# Reshaping a minibinder against an HPt domain

Our starting design was a helical minibinder of 71 residues, set against an HPt domain-containing protein from a Marinilabiliales bacterium. Nothing was measured in a lab: the structures were predicted, and every effect was judged from those predictions.

Target sequence: MKLINDQSFNESFSYFDKEIVVEIIDIFLNEYEERLSTIKKSIDELDFQNLKFHAHSLKGVVANFSAPKVQDIAKQLENKGTDSINENLHEDFQELDKLVRTMVDEISVLRENYV

Starting binder: SELREAVDKAEYAEDSDLTIEEAEDLLREMLDEAKEYILRGDDDDDDGSSSRLLSRLKRFMASLQQRIARQ

Predicted starting complex, target first:
């Protein structure tokens, strides 16, 4: 499954030195598990304010990495947080987790273009 | 917003004669802002204007890097 649009990713980062792009990628690679864990905790606790906040943040980050399908599932969780909707939250999270981890694998390959 | 302020500062500096040290300092500041914005993921501006601001900042940083490399 191809989640990142490589052309869009490369165009978005074309104005940075390659070392800077690697740094941005590496920060996300070190943060994504905690971001997922925080969203899951918000769902487990039905903390809709934090669900909205953290899903919104992840939505923006994955959009900056040109991954529209991951952006869509993050937006869905953000919307449920906004509207306090307790329907299929764990199913949505399982999809988000799967897609983010797939995107992480794709970013790890793209990173090789900037080393 | 902080992104808008960074773009305004970059555009003002574009007309300035910067020393290499001044250009390096400005680049570092702008890089920190761009990294924070990218990794924060907050796009609270309307109509994609935040994405356009980030693109302007990225292009200015690339220009500044080229000026440093030429000197």
């Amino acid at each position: 499954m191809k989640l990142i649009n490589d052309q869009s990713f490369n165009e978005s980062f074309s104005y940075f030195d390659k070392e800077i792009v690697v740094e941005i990628i590496d920060i996300f690679l070190n943060e994504y598990e905690e971001r997922l864990s925080t969203i899951k905790k918000s769902i487990d606790e039905l903390d809709f304010q934090n669900l909205k906040f953290h899903a919104h943040s992840l939505k923006g980050v994955v959009a900056n990495f040109s991954a529209p399908k991951v952006q869509d599932i993050a937006k869905q969780l953000e919307n449920k947080g906004t509207d306090s909707i307790n329907e299929n939250l764990h199913e949505d999270f399982q999809e988000l987790d799967k897609l983010v981890r797939t995107m992480v694998d794709e970013i790890s390959v793209l990173r090789e273009n900037y080393v | 917003s902080e992104l808008r302020e960074a773009v305004d500062k970059a555009e003002y500096a574009e007309d300035s004669d910067l020393t290499i040290e001044e250009a390096e300092d400005l680049l570092r500041e702008m890089l920190d802002e761009a990294k924070e914005y990218i990794l924060r993921g907050d796009d609270d501006d309307d109509d994609g204007s935040s994405s356009r601001l980030l693109s302007r900042l990225k292009r200015f940083m690339a220009s500044l890097q080229q000026r440093i490399a030429r000197q």

The binder's second helix made most of the contact. Its L31, A34, I38 and L39 lay across a largely hydrophobic patch of the target formed by F13, F16, I20, I24, I27 and F28, while its K35 made a salt bridge with target E23. Backbone hydrogen bonds tied binder I38, L39 and R40 to target N64, R35 and S57, respectively. From the third helix, K58 leaned on the target's loop residues Y15 and F16, and M61 joined it at F16.

Each mutant was built on the best design so far, which we'll call the baseline, and compared with it. Swaps always refer to binder positions.

## 1. R59T

The R59T mutant was predicted to leave the binder about as able to bind the target. Position 59, on the third helix, made no lasting contact as either arginine or threonine, so the positive charge seemed dispensable. We kept the starting design.

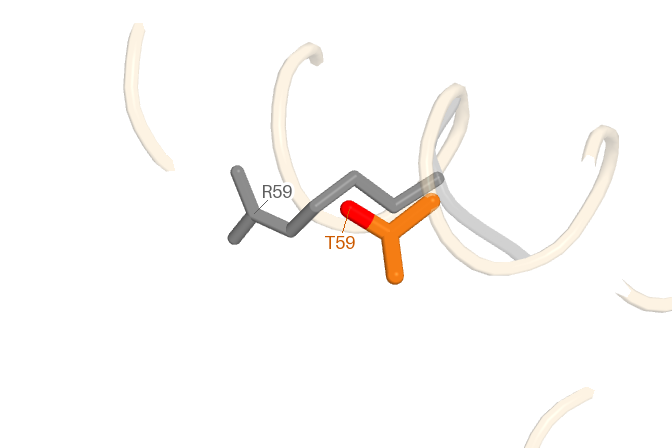
R59T, with the old binder laid onto the new pose and no target residue near enough to draw; close-ups show the old side chain in gray, the new in orange and target residues in blue. These views use one predicted model apiece and draw its polar contacts as dashes; the description keeps to bonds found in a majority of the models.

## 2. R59K

Per the model, R59K probably left recognition of the target intact. Lysine kept the charge and, like arginine, found no steady partner. The baseline stood.

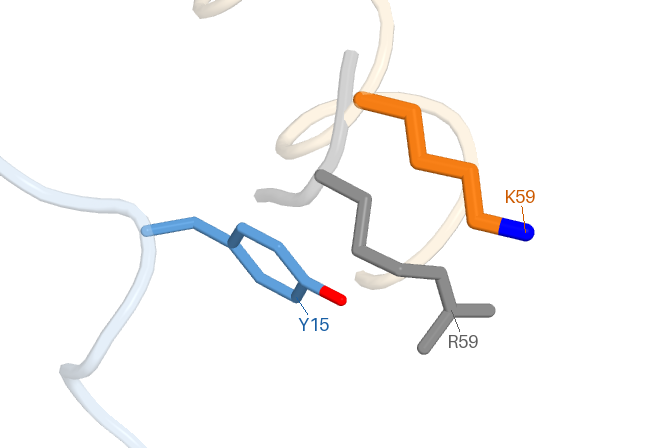
R59K, with target Y15.

## 3. L31Q+D43T

Predicted engagement of the target by L31Q+D43T intensified greatly. On the second helix, leucine 31 had rested against target F16 and I20. Glutamine kept F16 and reached D17, hydrogen bonding to both its side chain and its backbone. An amide can donate and accept hydrogen bonds, which plausibly suited this polar edge of the hydrophobic patch.

In the binder's loop, D43 had only grazed target H56, whereas threonine made a backbone hydrogen bond with it. Binder M61 also gained contact with target Y15. We couldn't divide the credit between the swaps, and both entered the baseline.

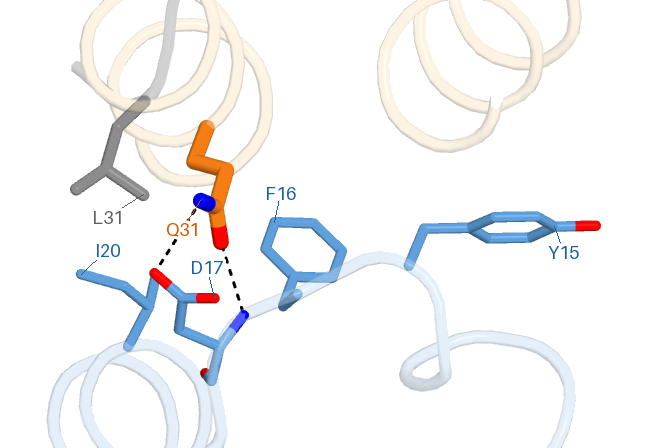
L31Q, with target Y15, F16, D17 and I20.

## 4. R28E+K58E

R28E+K58E was expected to bind about as well as the baseline. Position 28, on the second helix, stayed out of steady contact. In this baseline, K58 hydrogen bonded to the side chain and backbone of target S12. Glutamate gave up those bonds but still lay against target Y15 and F16, while binder Q31 slipped off F16.

That a charge reversal was tolerated suggested that position 58 did not depend on being positive. Neither swap was kept.

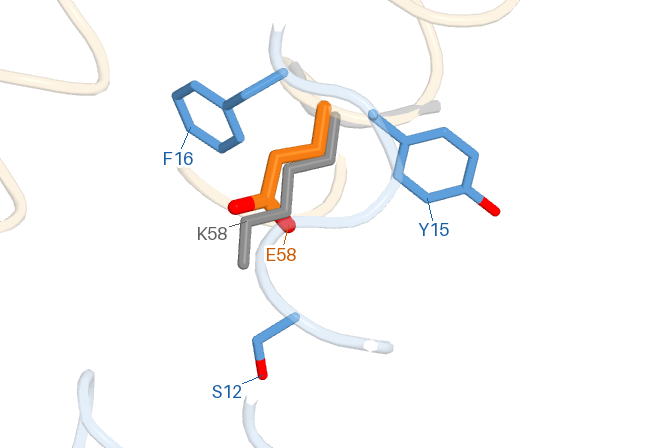
K58E, with target S12, Y15 and F16.

## 5. A34S+Q65T

In the model, A34S+Q65T probably impaired recognition. Serine 34 still touched target F16, though it brought a hydroxyl to a greasy ring. On the third helix, the shorter threonine traded Q65's hydrogen bond to the backbone of target Y15 for simple packing.

Binder Q31 also lost its bond to the side chain of target D17, and K58 lost the S12 backbone bond and its Y15 contact. Either swap could have loosened this network, and both were dropped.

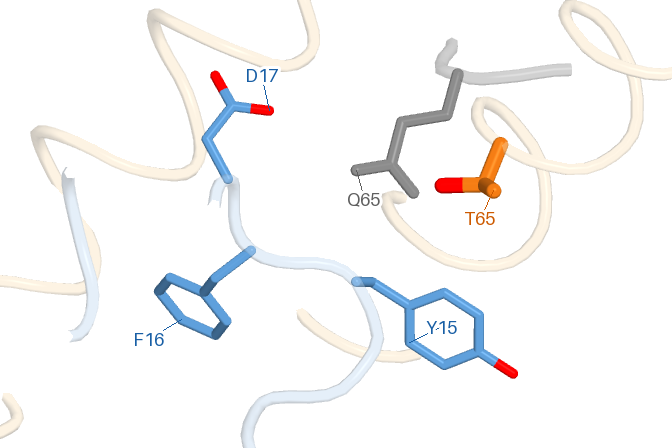
Q65T, with target Y15, F16 and D17.

## 6. R28E+R40A

Computed engagement by R28E+R40A persisted essentially unchanged. Position 28 again had no partner. At the end of the second helix, alanine 40 kept the backbone hydrogen bond that arginine had made with target S57, presumably because that bond never needed the long side chain. The baseline stayed.

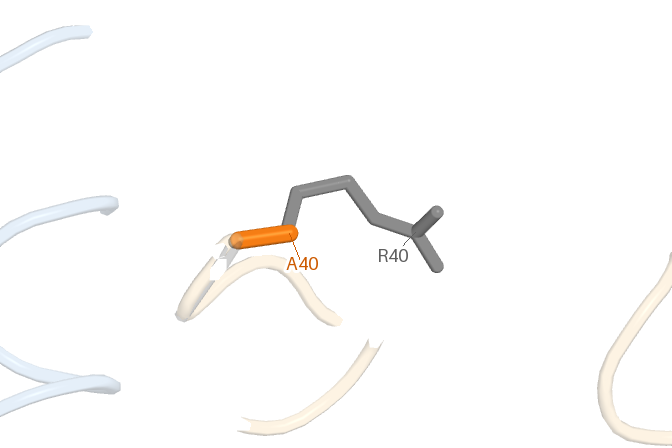
R40A, with no target residue near enough to draw.

## 7. I38L+K58M

The I38L+K58M mutant was predicted to be less able to bind. Leucine 38 retained target F13, F16 and N64 but lost I24. Methionine 58 kept target Y15 and F16 without the bonds to S12. Elsewhere, binder Q31 lost its bond to the backbone of target D17, and L39 lost target F28.

Since K58E had shed the S12 bonds at little apparent cost, suspicion fell on the altered branching at 38, although this pair couldn't prove it. We kept neither.

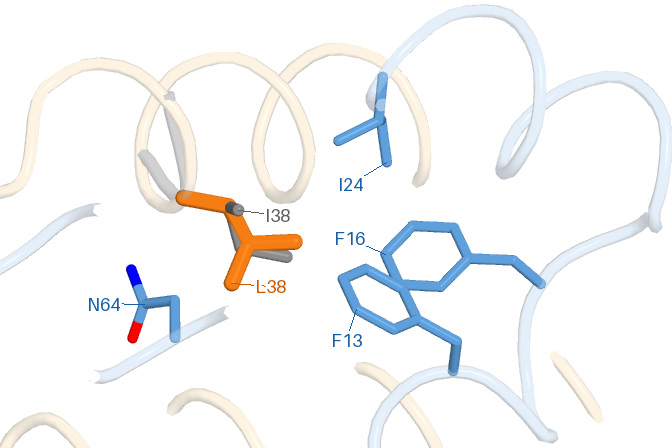
I38L, with target F13, F16, I24 and N64.

## 8. Q31N+D45Y

According to the model, Q31N+D45Y probably weakened recognition. Asparagine is a carbon shorter than glutamine. It still bonded to the backbone of target D17 but missed the side chain, resting on F16 and I20 instead. Binder K35 also picked up I20.

Loop position 45 made no steady contact before or after, so the shorter reach at 31 was the more visible explanation, though it wasn't isolated. Both swaps were set aside.

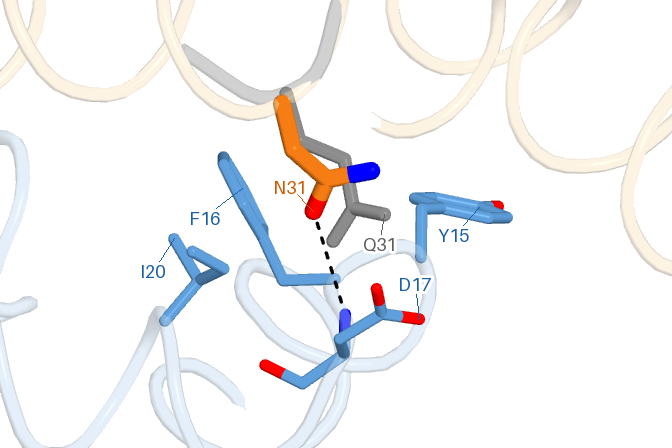
Q31N, with target Y15, F16, D17 and I20.

## 9. I38H

Modelled engagement by I38H waned sharply. Isoleucine had nestled among target F13, F16, I24 and N64, and with histidine the model could no longer place the binder reliably. A flat, polar ring was probably a poor substitute in that mostly hydrophobic hollow. I38 stayed.

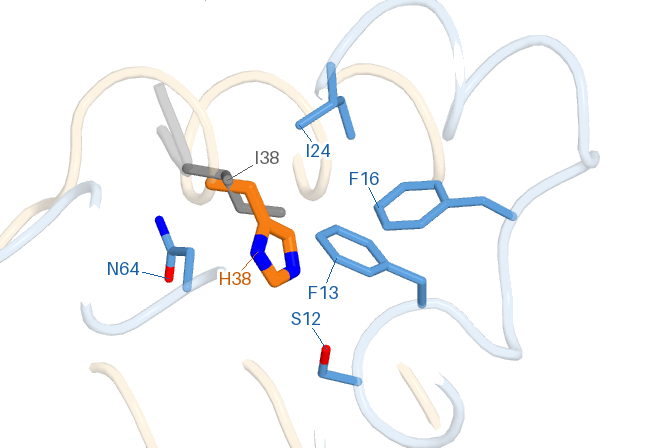
I38H, with target S12, F13, F16, I24 and N64.

## 10. D45S

D45S was expected to leave the binder about as able to bind. Neither aspartate nor serine at this loop position held on to the target, and removing the charge made no evident difference. The baseline was unchanged.

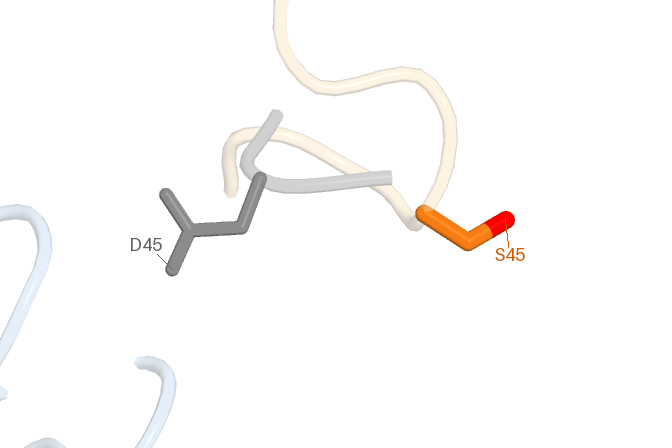
D45S, with the old binder laid onto the new pose and no target residue near enough to draw.

## 11. K58L+Q65H

Per the model, K58L+Q65H probably enhanced recognition. Leucine 58 gave up the bonds to target S12 and offered a compact, nonpolar surface to the rings of Y15 and F16. At 65, glutamine's bond to the backbone of target Y15 gave way to a histidine bond with D17.

Both changes made chemical sense, putting hydrocarbon beside aromatic rings and a hydrogen bond donor beside a carboxylate. Their contributions weren't separated, and the pair joined the baseline.

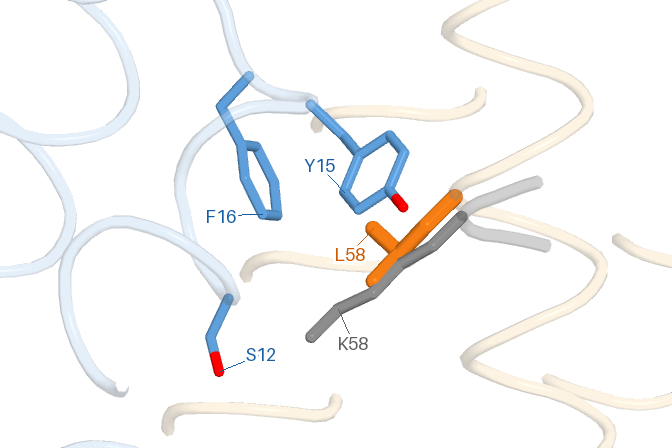
K58L, with target S12, Y15 and F16.

## 12. A6I

Predicted engagement by A6I waned. Position 6, on the first helix, had no steady target contact in either form, so the contacts didn't explain the loss. The larger side chain might have disturbed the binder's own packing. Alanine was retained.

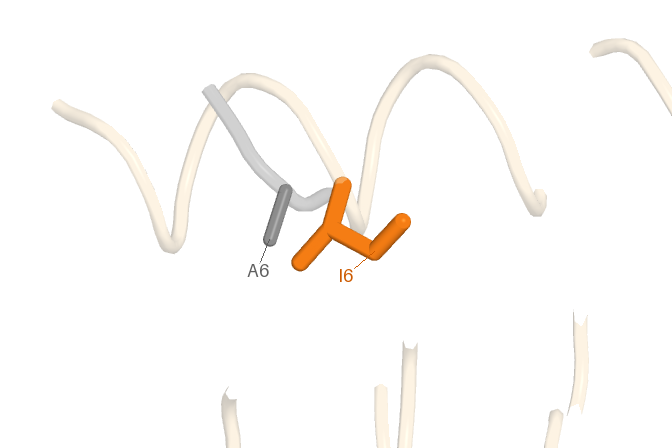
A6I, with no target residue near enough to draw.

## 13. L58F+A62I

L58F+A62I was predicted to leave the binder far less able to bind. Phenylalanine 58 still met target Y15 and F16, and isoleucine 62, a helical turn along, met Y15 as alanine had. The partners were the same, so they offered no explanation. Enlarging both neighbors may have crowded the target's loop. Neither swap went forward.

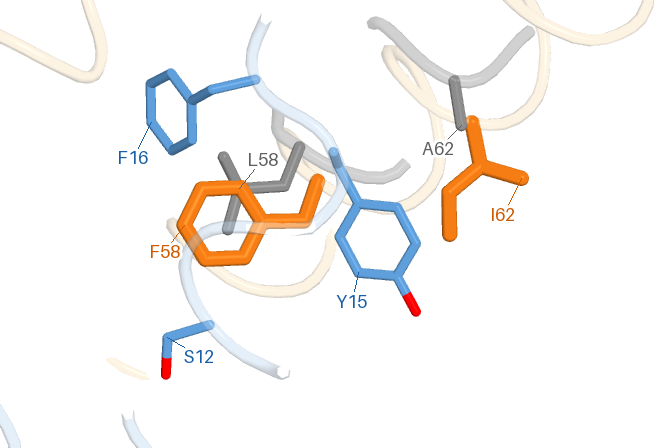
L58F+A62I, with target S12, Y15 and F16.

## 14. I38V+L58Y

In the model, I38V+L58Y probably impaired recognition. Valine, a carbon smaller than isoleucine, kept target F13 and the backbone bond to N64 but no longer packed against F16 or N64. Tyrosine 58 touched the same target rings as leucine had.

An underfilled hollow at 38, excess bulk at 58, or both could have been responsible. The baseline held.

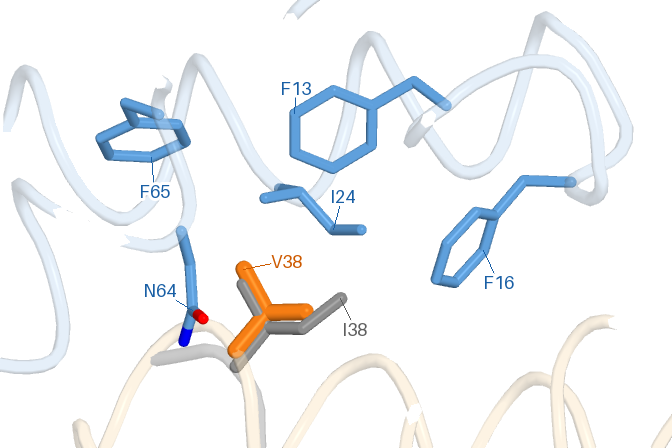
I38V, with target F13, F16, I24, N64 and F65.

## 15. G41R+H65I

Computed engagement by G41R+H65I fell steeply, and no trustworthy pose emerged. Glycine 41, in the binder's loop, had skimmed target H56, S57, G60, V61 and N64, probably leaving little room for arginine. Isoleucine 65, meanwhile, could not replace histidine's hydrogen bond to target D17. Either problem might have sufficed, and both swaps were discarded.

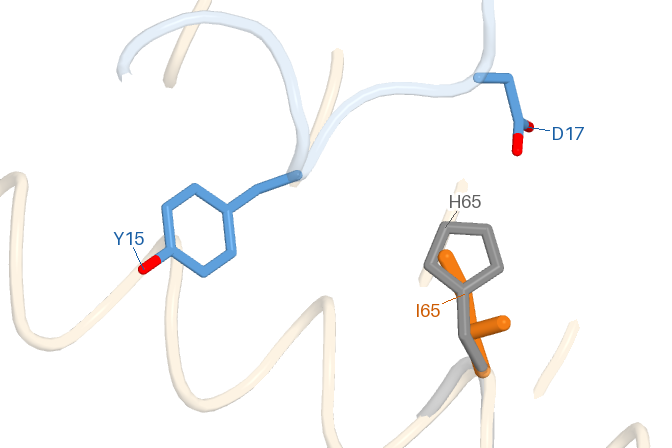
H65I, with the mutant laid onto the earlier design's pose and target Y15 and D17 drawn.

## 16. H65F

H65F was expected to leave the binder much less able to bind. Phenylalanine kept a ring but lacked histidine's nitrogens, and it settled against target Y15 with no bond to D17. Binder Q31 lost its bond to the D17 side chain as well, and L58 and M61 both left Y15, although K35 gained target I20.

This single swap suggested that a suitable polar group at 65 helped organize the neighboring contacts. H65 stayed.

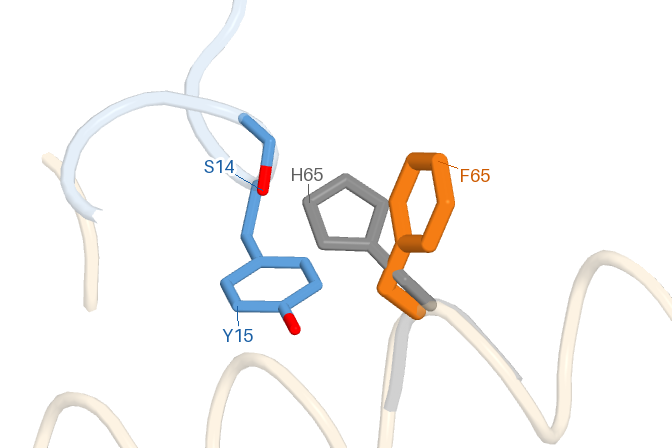
H65F, with the old binder laid onto the new pose and target S14 and Y15 drawn.

## 17. Q31A+T43Q

According to the model, Q31A+T43Q probably impaired recognition severely. Alanine 31 lost all hydrogen bonding to target D17 and only brushed F16, while binder M61 lost target Y15.

Threonine 43 sat only lightly against the target in this baseline, whereas glutamine made hydrogen bonds with target H56, G60 and N64. Those new bonds may have failed to make up for the loss at D17, or they may have pulled the binder out of position. Neither swap was kept.

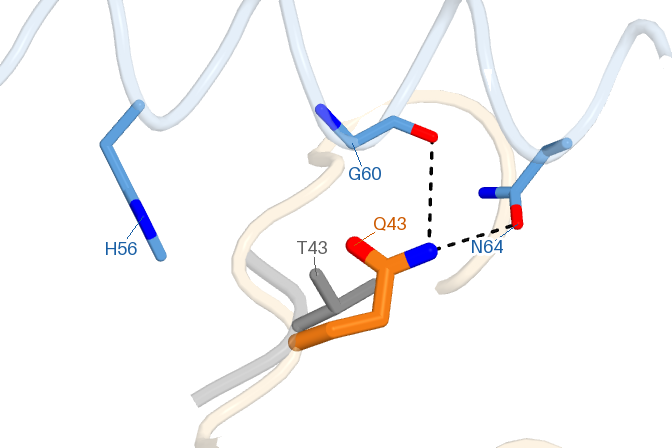
T43Q, with target H56, G60 and N64.

## 18. L39W

Modelled engagement by L39W dropped sharply, leaving the binder without a reliable placement. Leucine had fitted against target I24, I27 and F28, with a backbone bond to R35. Tryptophan is also hydrophobic, but its broad, rigid rings were probably too large for that space. L39 remained.

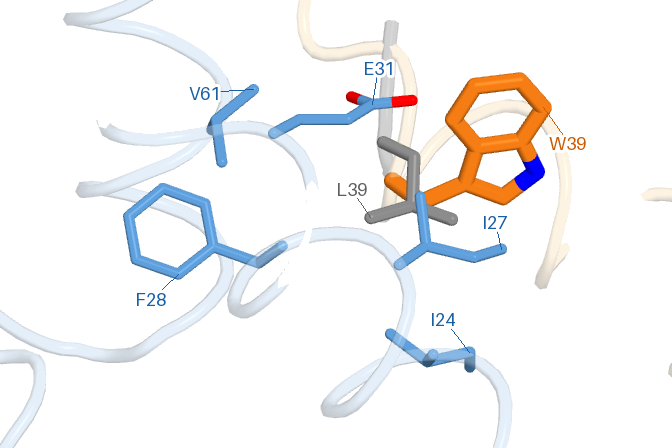
L39W, with target I24, I27, F28, E31 and V61.

## 19. L54Y

L54Y was predicted to leave the binder better able to bind. Leucine 54, on the third helix, had made no steady contact, while tyrosine just reached target F16. It may have added some cover at the edge of that ring, but so light a touch didn't fully explain the gain. The swap entered the baseline.

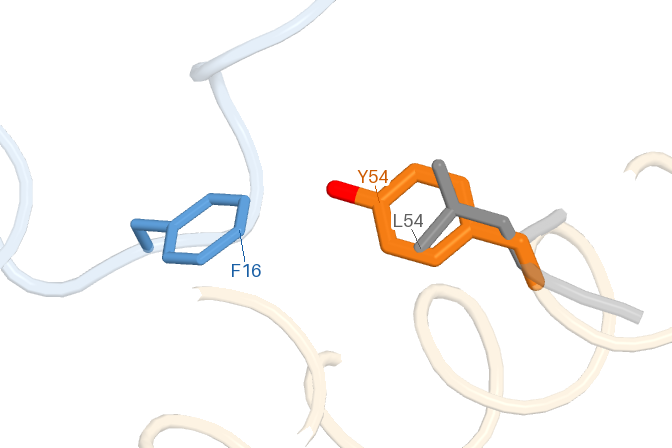
L54Y, with target F16.

## The final design

That last mutant was the best overall. It carried L31Q+D43T+L54Y+K58L+Q65H, had a confidently modelled interface, and was predicted to bind far better than the starting design.

Final binder: SELREAVDKAEYAEDSDLTIEEAEDLLREMQDEAKEYILRGDTDDDDGSSSRLYSRLLRFMASLHQRIARQ

Some details had shifted along the way. Binder H65 now bonded to the backbone of target Y15 rather than to D17, and binder D42 supplied the loop's hydrogen bond to target H56.

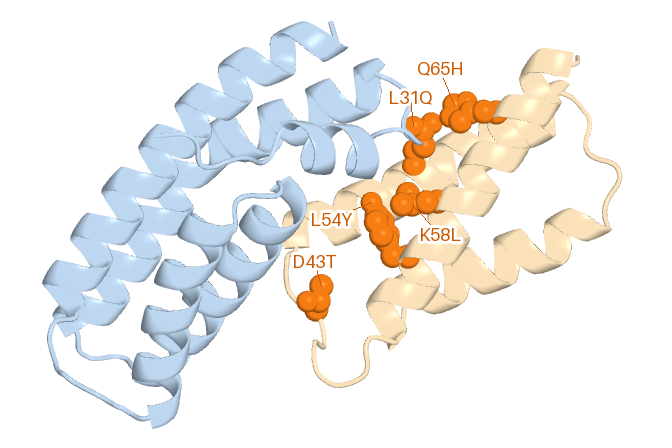
The whole final complex, with the target in pale blue, the binder in pale orange and side chains that differ from the start as orange spheres.

## What this target wants

The predictions favored a closely fitted aliphatic center, with binder I38 among target F13, F16, I24 and N64, and L39 against target I24 and I27. Histidine at 38 and tryptophan at 39 were each very costly, and even leucine or valine at 38 appeared only in mutants that fared worse. Binder K35 kept its salt bridge to target E23, though it was never varied.

Around target Y15 and F16, the favored design placed small or moderately sized nonpolar side chains at binder positions 34, 58, 61 and 62, with tyrosine at 54 on the fringe. Mutants with an aromatic ring at 58 did worse, though each carried another swap. At the polar edge, the predictions favored hydrogen bonding: glutamine at 31, long enough to reach both the side chain and backbone of target D17, and histidine at 65. The binder's loop was favored with threonine at 43, which arrived together with Q31, and with glycine left at 41.

Positions 28, 40, 45 and 59 tolerated at least some swaps, but A6I showed that a residue out of contact could still matter. Above all, the predictions argued against overfilling the hydrophobic center and against replacing the polar partners of the target's Y15 to D17 loop with nonpolar ones.